# Designing a minibinder against Pseudonocardia CutA

The target was the divalent cation tolerance protein CutA from an unclassified Pseudonocardia, and the sequence used may cover only one domain.

Target sequence: MTLWEVSTATPTESDARALARSAVQAGLAAGAQVEGPVGSVFVHQGEYGEGQEWRVSLMTSEARRVALQGHLVECHVWENPQVTWRELGASDGCADWVERVTRAD

Starting minibinder, 85 residues: EALSEEDLALLARLYEEAGEVGDPEARALVFFLLAQPEDPGRLARAVLQRYREEGPRDGENPFEAFRRAFREVKREFFKDEYRRR

Computed backbone of the complex, before any changes:
């Protein structure tokens, strides 16, 4: 069973919390963490920039990973948000919990 | 301010129908509209009004029309942010 952390960042805490709540309530993620403010540095259209962002990290199963990614992109305030993902190792109880909460019914 | 009974009924119908056809992204979008902490009805009212006024286009099912209404309204609501990242 493959478990995933899916991540994005938003310009406000309210935006981050709306993404996290909706994903969890819809069963696309078993849990989420909102972290911030964090410093952000970037280049956009050839120009260096800095700002503050709020990071959203969500745990999900392979069954829901693509739907979760689509939800984050669709509901994001930015047109081309950074949505990234990585495989997680997890304890047996954690893996069972994530699979159970995100199981397709 | 608050969502009308008409708006709540429409959201509830969209939520239930998305569940019946197994469309988890449509269900999540309904939750997203309800999850707005500052003015929970503002975005939802605009999306539902757009959805009612435009309806499905060529070949769209109701959920495709709903998502299109959402994208149009989101672009208007977050115009500066939408263009940047």
């Amino acid at each position: 069973m493959t478990l995933w952390e899916v991540s994005t960042a938003t310009p406000t805490e309210s935006d981050a919390r709306a993404l996290a709540r909706s994903a969890v309530q819809a069963g696309l993620a078993a849990g989420a963490q909102v972290e911030g403010p964090v410093g952000s540095v970037f280049v956009h259209q050839g120009e260096y920039g800095e700002g503050q962002e709020w990071r959203v990290s969500l745990m999900t199963s392979e069954a829901r990973r693509v739907a979760l990614q689509g939800h984050l992109v669709e509901c994001h305030v930015w047109e081309n948000p950074q949505v990234t993902w990585r495989e997680l190792g997890a304890s047996d109880g954690c893996a069972d919990w994530v699979e159970r909460v995100t199981r397709a019914d | 301010e608050a969502l009308s009974e008409e708006d709540l009924a429409l959201l509830a119908r969209l939520y239930e129908e998305a569940g019946e056809v197994g469309d988890p992204e449509a269900r999540a979008l309904v939750f997203f509209l309800l999850a707005q902490p500052e003015d929970p009805g503002r975005l939802a009212r605009a999306v539902l009004q757009r959805y009612r006024e435009e309806g499905p286009r060529d070949g769209e099912n109701p959920f495709e029309a709903f998502r299109r209404a959402f994208r149009e309204v989101k672009r208007e609501f977050f115009k500066d942010e939408y263009r940047r990242r």

The site spanned two target helices, one running through S14 to A26 and the other through A67 to C75. It continued along the loop from H76 to Q82 and onto strand residues including H44 and E53. The binder faced it with its second and fourth helices and nearby loops.

Structures and binding changes alike were computed, not measured, and reflect how a structure prediction model rated each variant's interface. Every design was built on and compared with the template, meaning the best sequence up to that point.

## The two target helices and the binder's tail

Design 1, E25D/F32A/F78S, was expected to reduce affinity sharply. Binder F32 had lain against target A18, L19, S22 and C75, whereas alanine reached only C75. Binder S78 exchanged packing on target V77 for a hydrogen bond to its backbone, and D25 formed a salt bridge with target R64 but left G70. The new polar contacts probably could not make up for removing two rings that buried nonpolar surface.

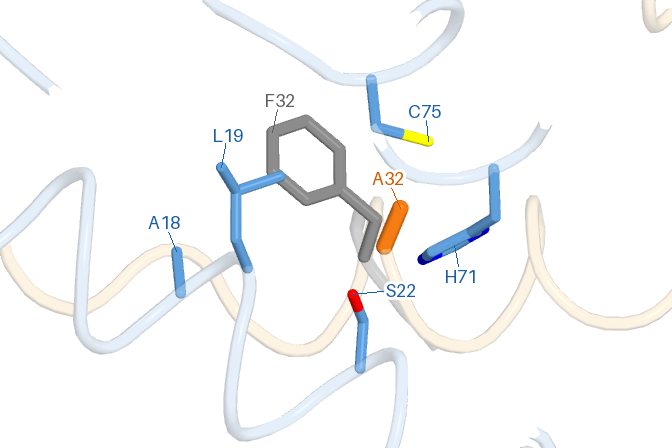
F32A beside target A18, L19, S22, H71 and C75, with the old side chain gray, the new one orange and target residues blue. Each close-up shows one of several predicted models, with close polar atoms joined by dashes; the text counts only contacts that most of the models share.

For design 2, F70S/K74A, the predicted effect was strongly negative. In the template, binder F70 covered target E74 and C75, while binder K74 hydrogen bonded to the backbone of target E74 and H76. A lysine suits the end of a helix, where carbonyl oxygens lie exposed. The variant could not be placed with confidence, so the two losses could not be weighed separately.

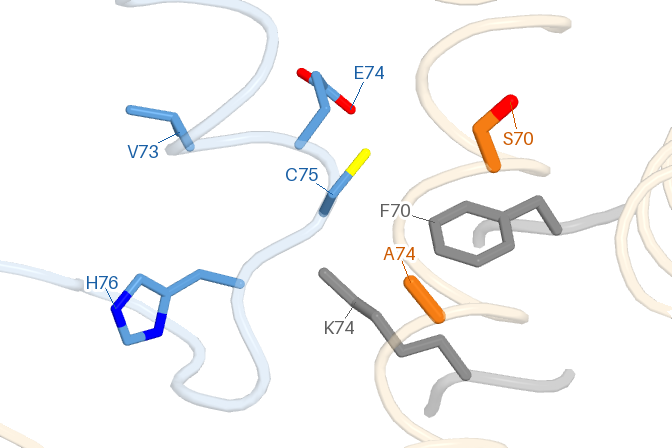
K74A and F70S near target V73, E74, C75 and H76.

Design 3, F70Y/R85K, was predicted to be neutral, and the template stayed. Binder Y70 retained the packing on target E74 and C75 and added a hydrogen bond to the E74 backbone. Binder K85 kept the backbone pairing with target N80 but lost arginine's salt bridge to E53 and its contacts with W78 and Q82. Either both conservative changes were tolerated or a gain offset a loss.

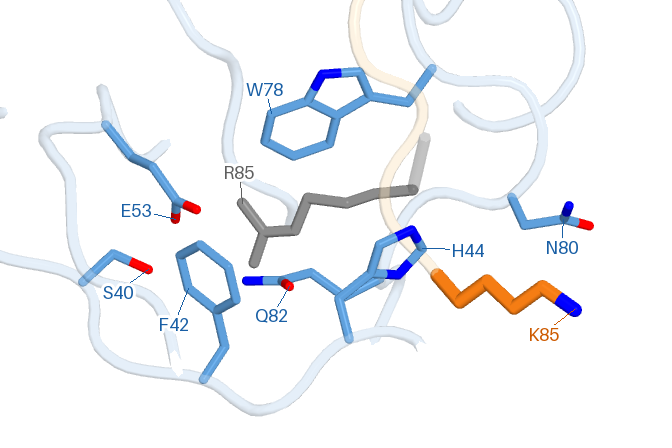
R85K among target H44, E53, W78, N80 and Q82.

With P37A/R67F in design 4, the modelled interaction got much weaker. Binder R67 had formed a salt bridge with target E74, which phenylalanine cannot do, and binder P37 had only grazed target S14 and R21. No reliable pose emerged. The missing charge pair was a plausible cause, although removing proline could also have loosened the loop.

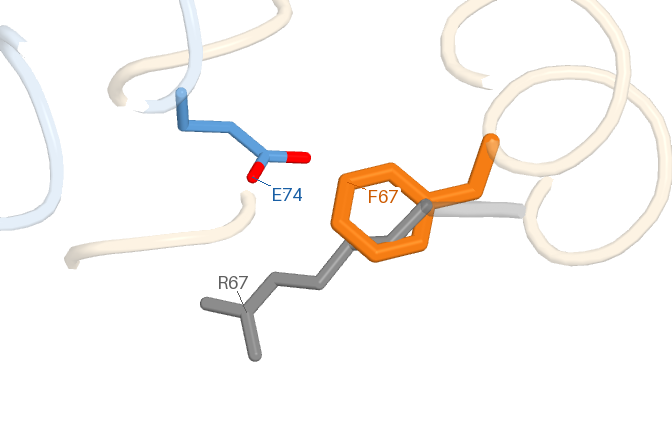
R67F with target E74.

Design 5, F32E/A35V/R85E, was predicted to be highly deleterious. It put a carboxylate where binder F32 had covered the largely nonpolar patch around target A18 and L19, and another where binder R85 had paired with the acidic target E53. Valine also added bulk at binder position 35, next to target A18. Burial of charge and repulsion were both likely, but the pose was too uncertain to show either.

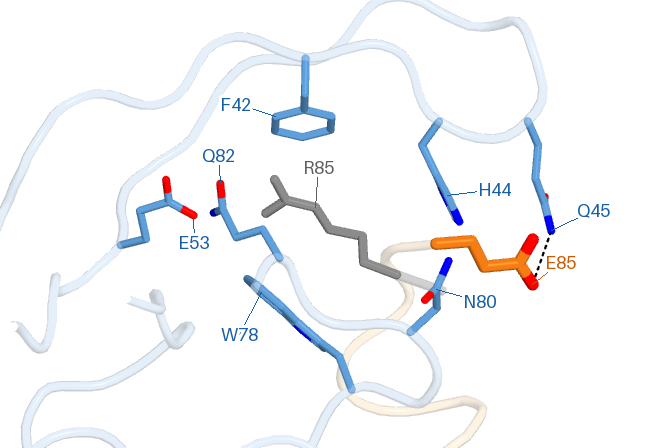
R85E near target H44, E53, W78, N80 and Q82.

Design 6, F32A/V73A, was expected to reduce affinity greatly, and its placement was also unresolved. Binder V73 had no consistent contact with the target, so the direct loss was the F32 ring bridging the two target helices. That agreed with design 1, though V73 may have supported the binder's own fold.

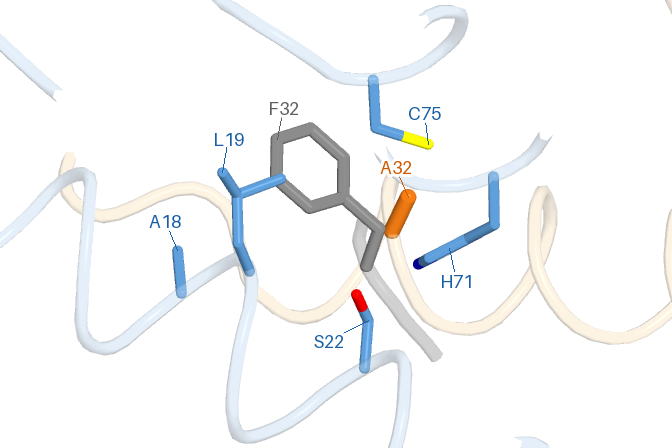
F32A facing target A18, L19, S22, H71 and C75.

## The rim of the site and the target's E79 loop

In design 7, E25Y/Y82R/R83E, the predicted effect was positive. Binder E25 had sat close to the like charge of target E74. Tyrosine removed that pairing and spread across target A67, G70, H71 and E74. Binder R82 gave up the backbone hydrogen bonds that Y82 had made to target V77 and E79, but formed a salt bridge with E79, while binder E83 only brushed target H44. Binder P24 and A35 also picked up target A67 and R21, respectively. Broader packing and better charge matching probably both helped, and all three changes entered the template.

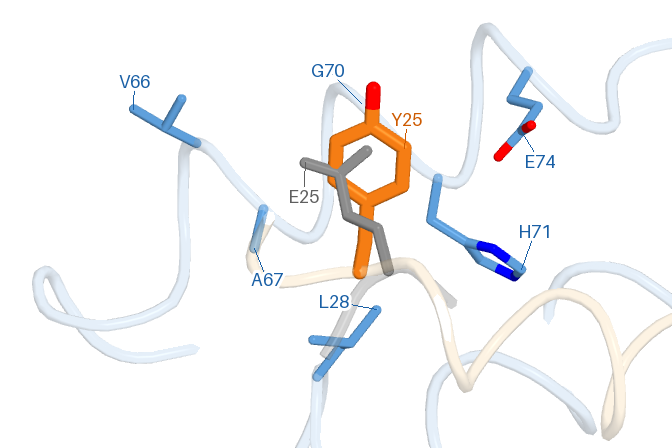
E25Y against target A67, G70, H71 and E74.

The modelled interaction became far weaker in design 8, F31Q/A35M/E81Q. Binder F31 had rested on target S22, Q25 and A26, and glutamine no longer reached A26. Binder M35 shifted toward target Q25, losing A18 and the backbone hydrogen bond to R21. Binder Q81 removed a like-charge pairing with target D15 and gained contacts with V77 and W78, but any benefit was apparently outweighed by the disturbance along the target helix.

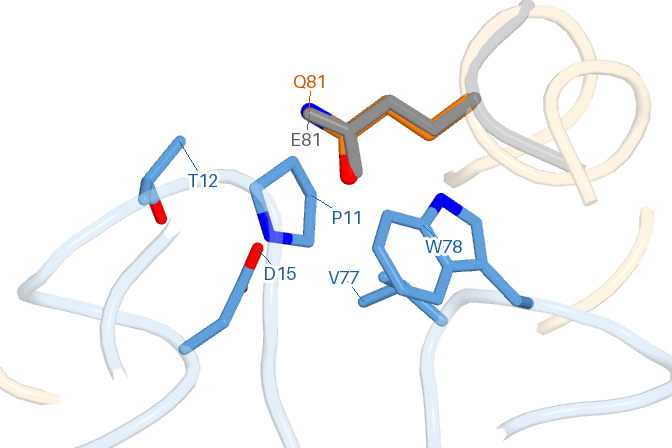
E81Q near target P11, D15, V77 and W78.

Design 9, F78Y/R82L, was expected to enhance affinity, and it became the template. Binder Y78 packed on target V77 as phenylalanine had. Leucine at binder position 82 gave up the salt bridge but lay against both W78 and E79 of the target, and binder R75 took over the pairing with E79. Binder E81 was also no longer close to target D15. The gain may have come from covering the tryptophan while keeping E79 paired, though neither change was tried alone.

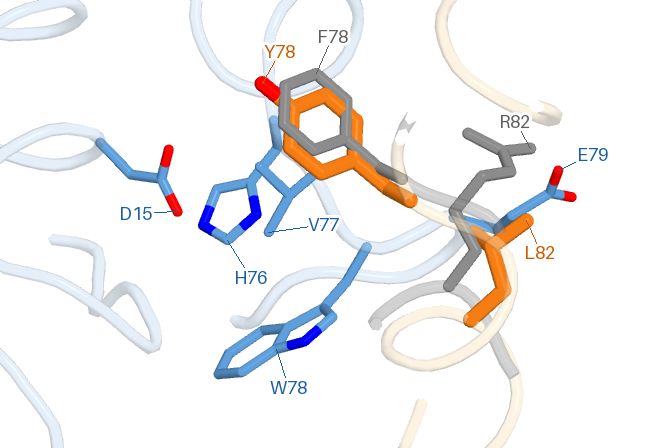
R82L and F78Y beside target V77, W78 and E79.

## The binder's fourth helix and the target's S22 face

Design 10, K74Q/R85S, was predicted to be strongly deleterious. Binder Q74 made a hydrogen bond to the backbone of target C75 in place of lysine's bonds to E74 and H76. Binder S85 had no lasting contact, where arginine had paired with target E53 and packed on W78. Distant contacts, including binder P37 on target R17, also disappeared, suggesting that the binder sat differently without these two long, basic side chains.

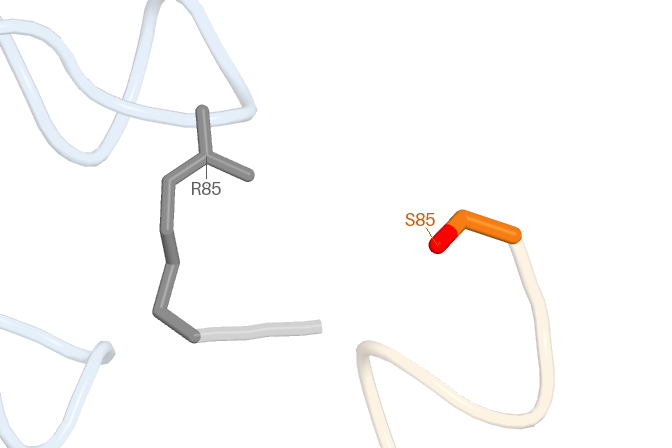
R85S, with the old binder laid onto the new pose and no target residue near enough to be drawn.

For design 11, F31E/Y78R, the predicted effect was negative. Binder E31 still touched target S22, Q25 and A26, but a carboxylate offers less nonpolar surface than a ring. Binder R78 left target V77 for E79. A new salt bridge joined binder R71 to target E74, while binder Y25 lost target H71 and E74. The two aromatic rings seemed to suit these surfaces better than charged groups did.

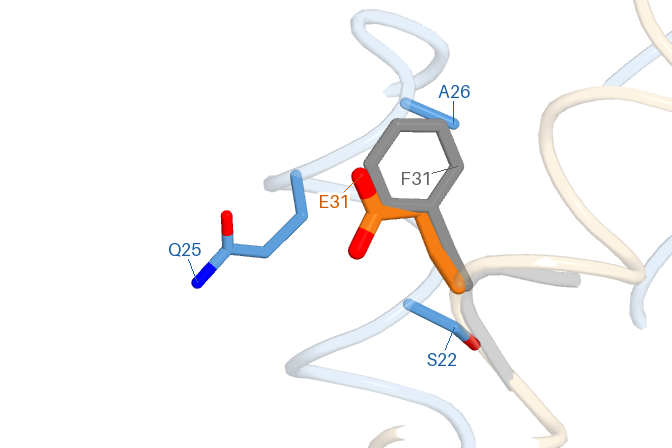
F31E over target S22, Q25 and A26.

Design 12, Y25D/A35S/R85Q, was expected to lower affinity by a wide margin. As in design 1, binder D25 paired with target R64, and of the tyrosine's broad footprint it kept only A67. Binder S35 lost the backbone hydrogen bond to target R21. Binder Q85 packed on target W78 and N80 and bonded to H44 through backbone, but could not supply a charge for E53. Reduced packing and the lost charge pair probably outweighed the new contacts.

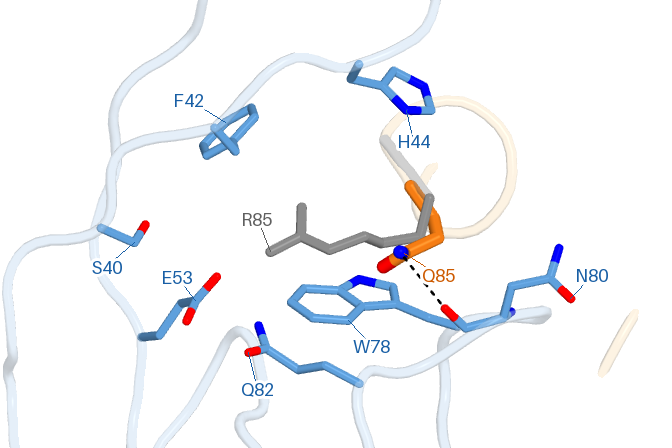
R85Q among target H44, E53, W78 and N80.

## The binder's second helix and adjoining loops

A35P/E81Y made the modelled interaction weaker in design 13. Binder P35 lost alanine's contacts with target R21 and S22, and the loop appeared to rearrange: binder Q36 and E38 engaged R21, P37 left target S14 and R17, and E38 lost its hydrogen bond to S14. Proline's constrained backbone was a likely cause. Binder Y81 added target V77 to the existing P11 contact without rescuing the design.

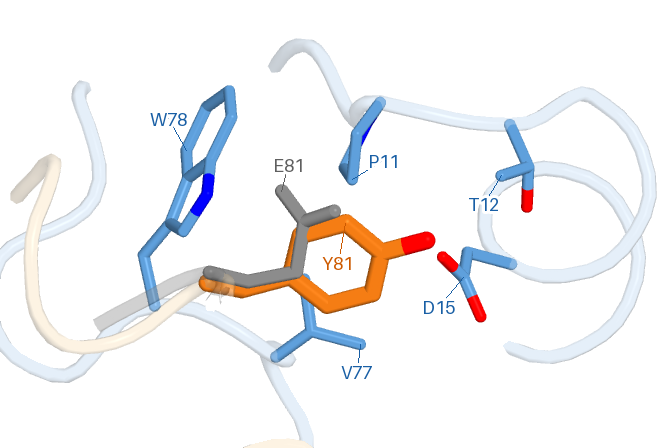
E81Y near target P11, D15, V77 and W78.

Design 14, A28V/F70Y, had a large negative predicted effect. Binder V28 touched target A26 and L28 as well as H71, but binder P24 lost target A67, and Y25 lost H71 and E74. Binder Y70 hydrogen bonded to the target E74 backbone without the packing it had shown in design 3. Since F70Y had been part of that neutral design, valine wedging the surfaces apart was a reasonable inference, although the templates differed.

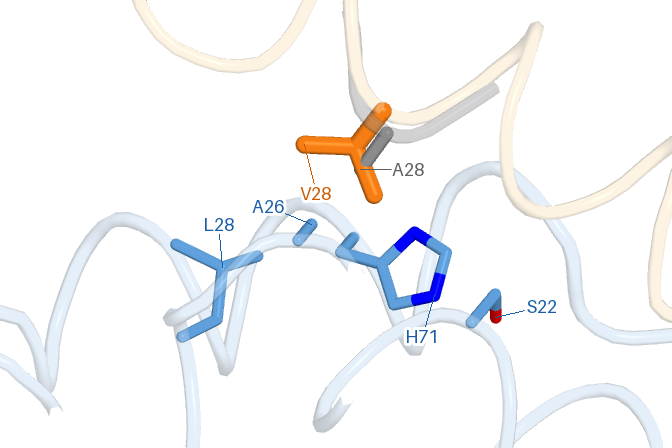
A28V beside target S22, A26, L28 and H71.

Design 15, F31Y/R67H/Y78I, was expected to cut affinity severely. Binder Y31 kept the same target partners as phenylalanine. Binder H67 replaced the salt bridge to target E74 with a hydrogen bond, and I78 scarcely reached target V77. Binder P24 and Y25 also left target A67, and F32 left S22. The contacts pointed more to positions 67 and 78, but did not clear the added hydroxyl at 31.

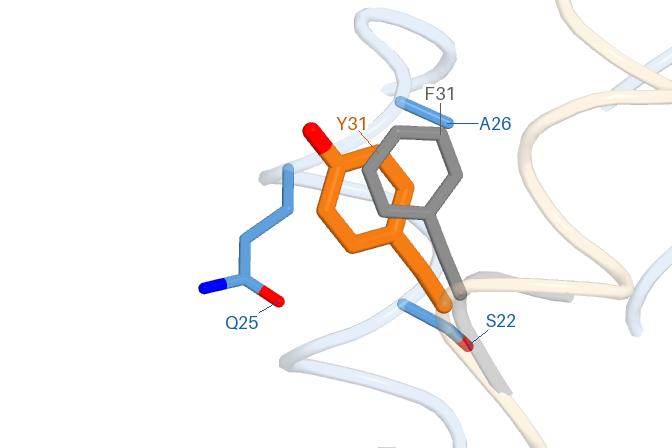
F31Y over target S22, Q25 and A26.

Design 16, F31H/E38D/L82D, was predicted to be deleterious. Binder H31 kept the ring's contacts and added a hydrogen bond to the backbone of target Q25. Binder D38 still bonded to target S14 but no longer packed on it. Binder D82 hardly touched target W78 and lost E79, plausibly because a short acid is a poor partner for a tryptophan and a glutamate. Binder Y25 again lost target H71 and E74.

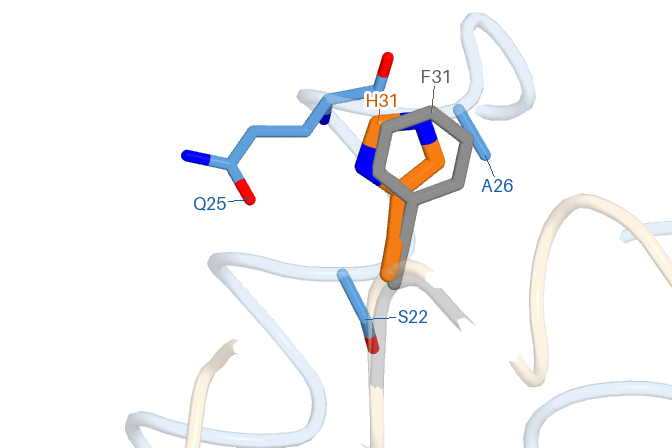
F31H with target S22, Q25 and A26.

## The complex and what CutA wants from a binder

The best overall was design 9, which differed from the start by E25Y/F78Y/Y82L/R83E. It was expected to bind much more strongly than the starting minibinder, and its interface was modelled with confidence.

Final sequence: EALSEEDLALLARLYEEAGEVGDPYARALVFFLLAQPEDPGRLARAVLQRYREEGPRDGENPFEAFRRAFREVKREFYKDELERR

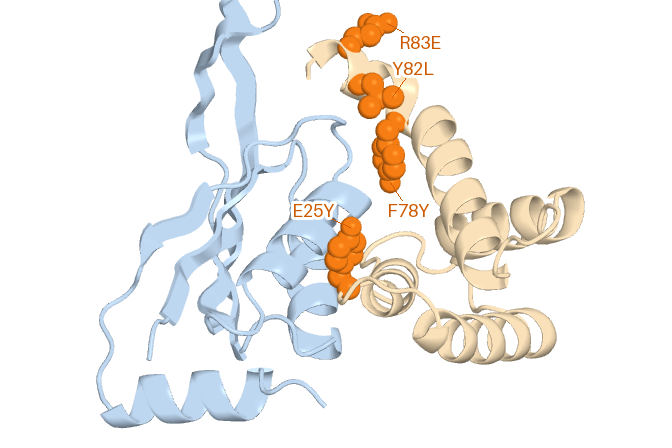
The whole final complex, with the target pale blue, the binder pale orange and side chains that differ from the start as orange spheres.

Most positions were changed in combination, so these preferences are inferences. The predictions favored aromatic cover over the target helices: binder F32 across target A18, L19, S22 and C75, F31 over S22, Q25 and A26, Y25 along A67 to E74, and a ring at 70 over E74 and C75. Between these rings they favored small residues, with binder A28 against target H71 and A35 against R21. On the target loop, they favored a ring at binder position 78 for V77 and leucine at 82 for W78 and E79.

Around that packing, the predictions favored basic side chains: binder R67 for target E74, K74 for the backbone at the helix end, R75 for E79, and R85 for E53, with lysine possibly tolerated at 85. They disfavored shrinking the rings or making them charged, adding bulk at binder positions 28 or 35, placing acids at 25, 82 or 85, and removing the basic groups. New hydrogen bonds or salt bridges generally did not compensate when broad packing was lost.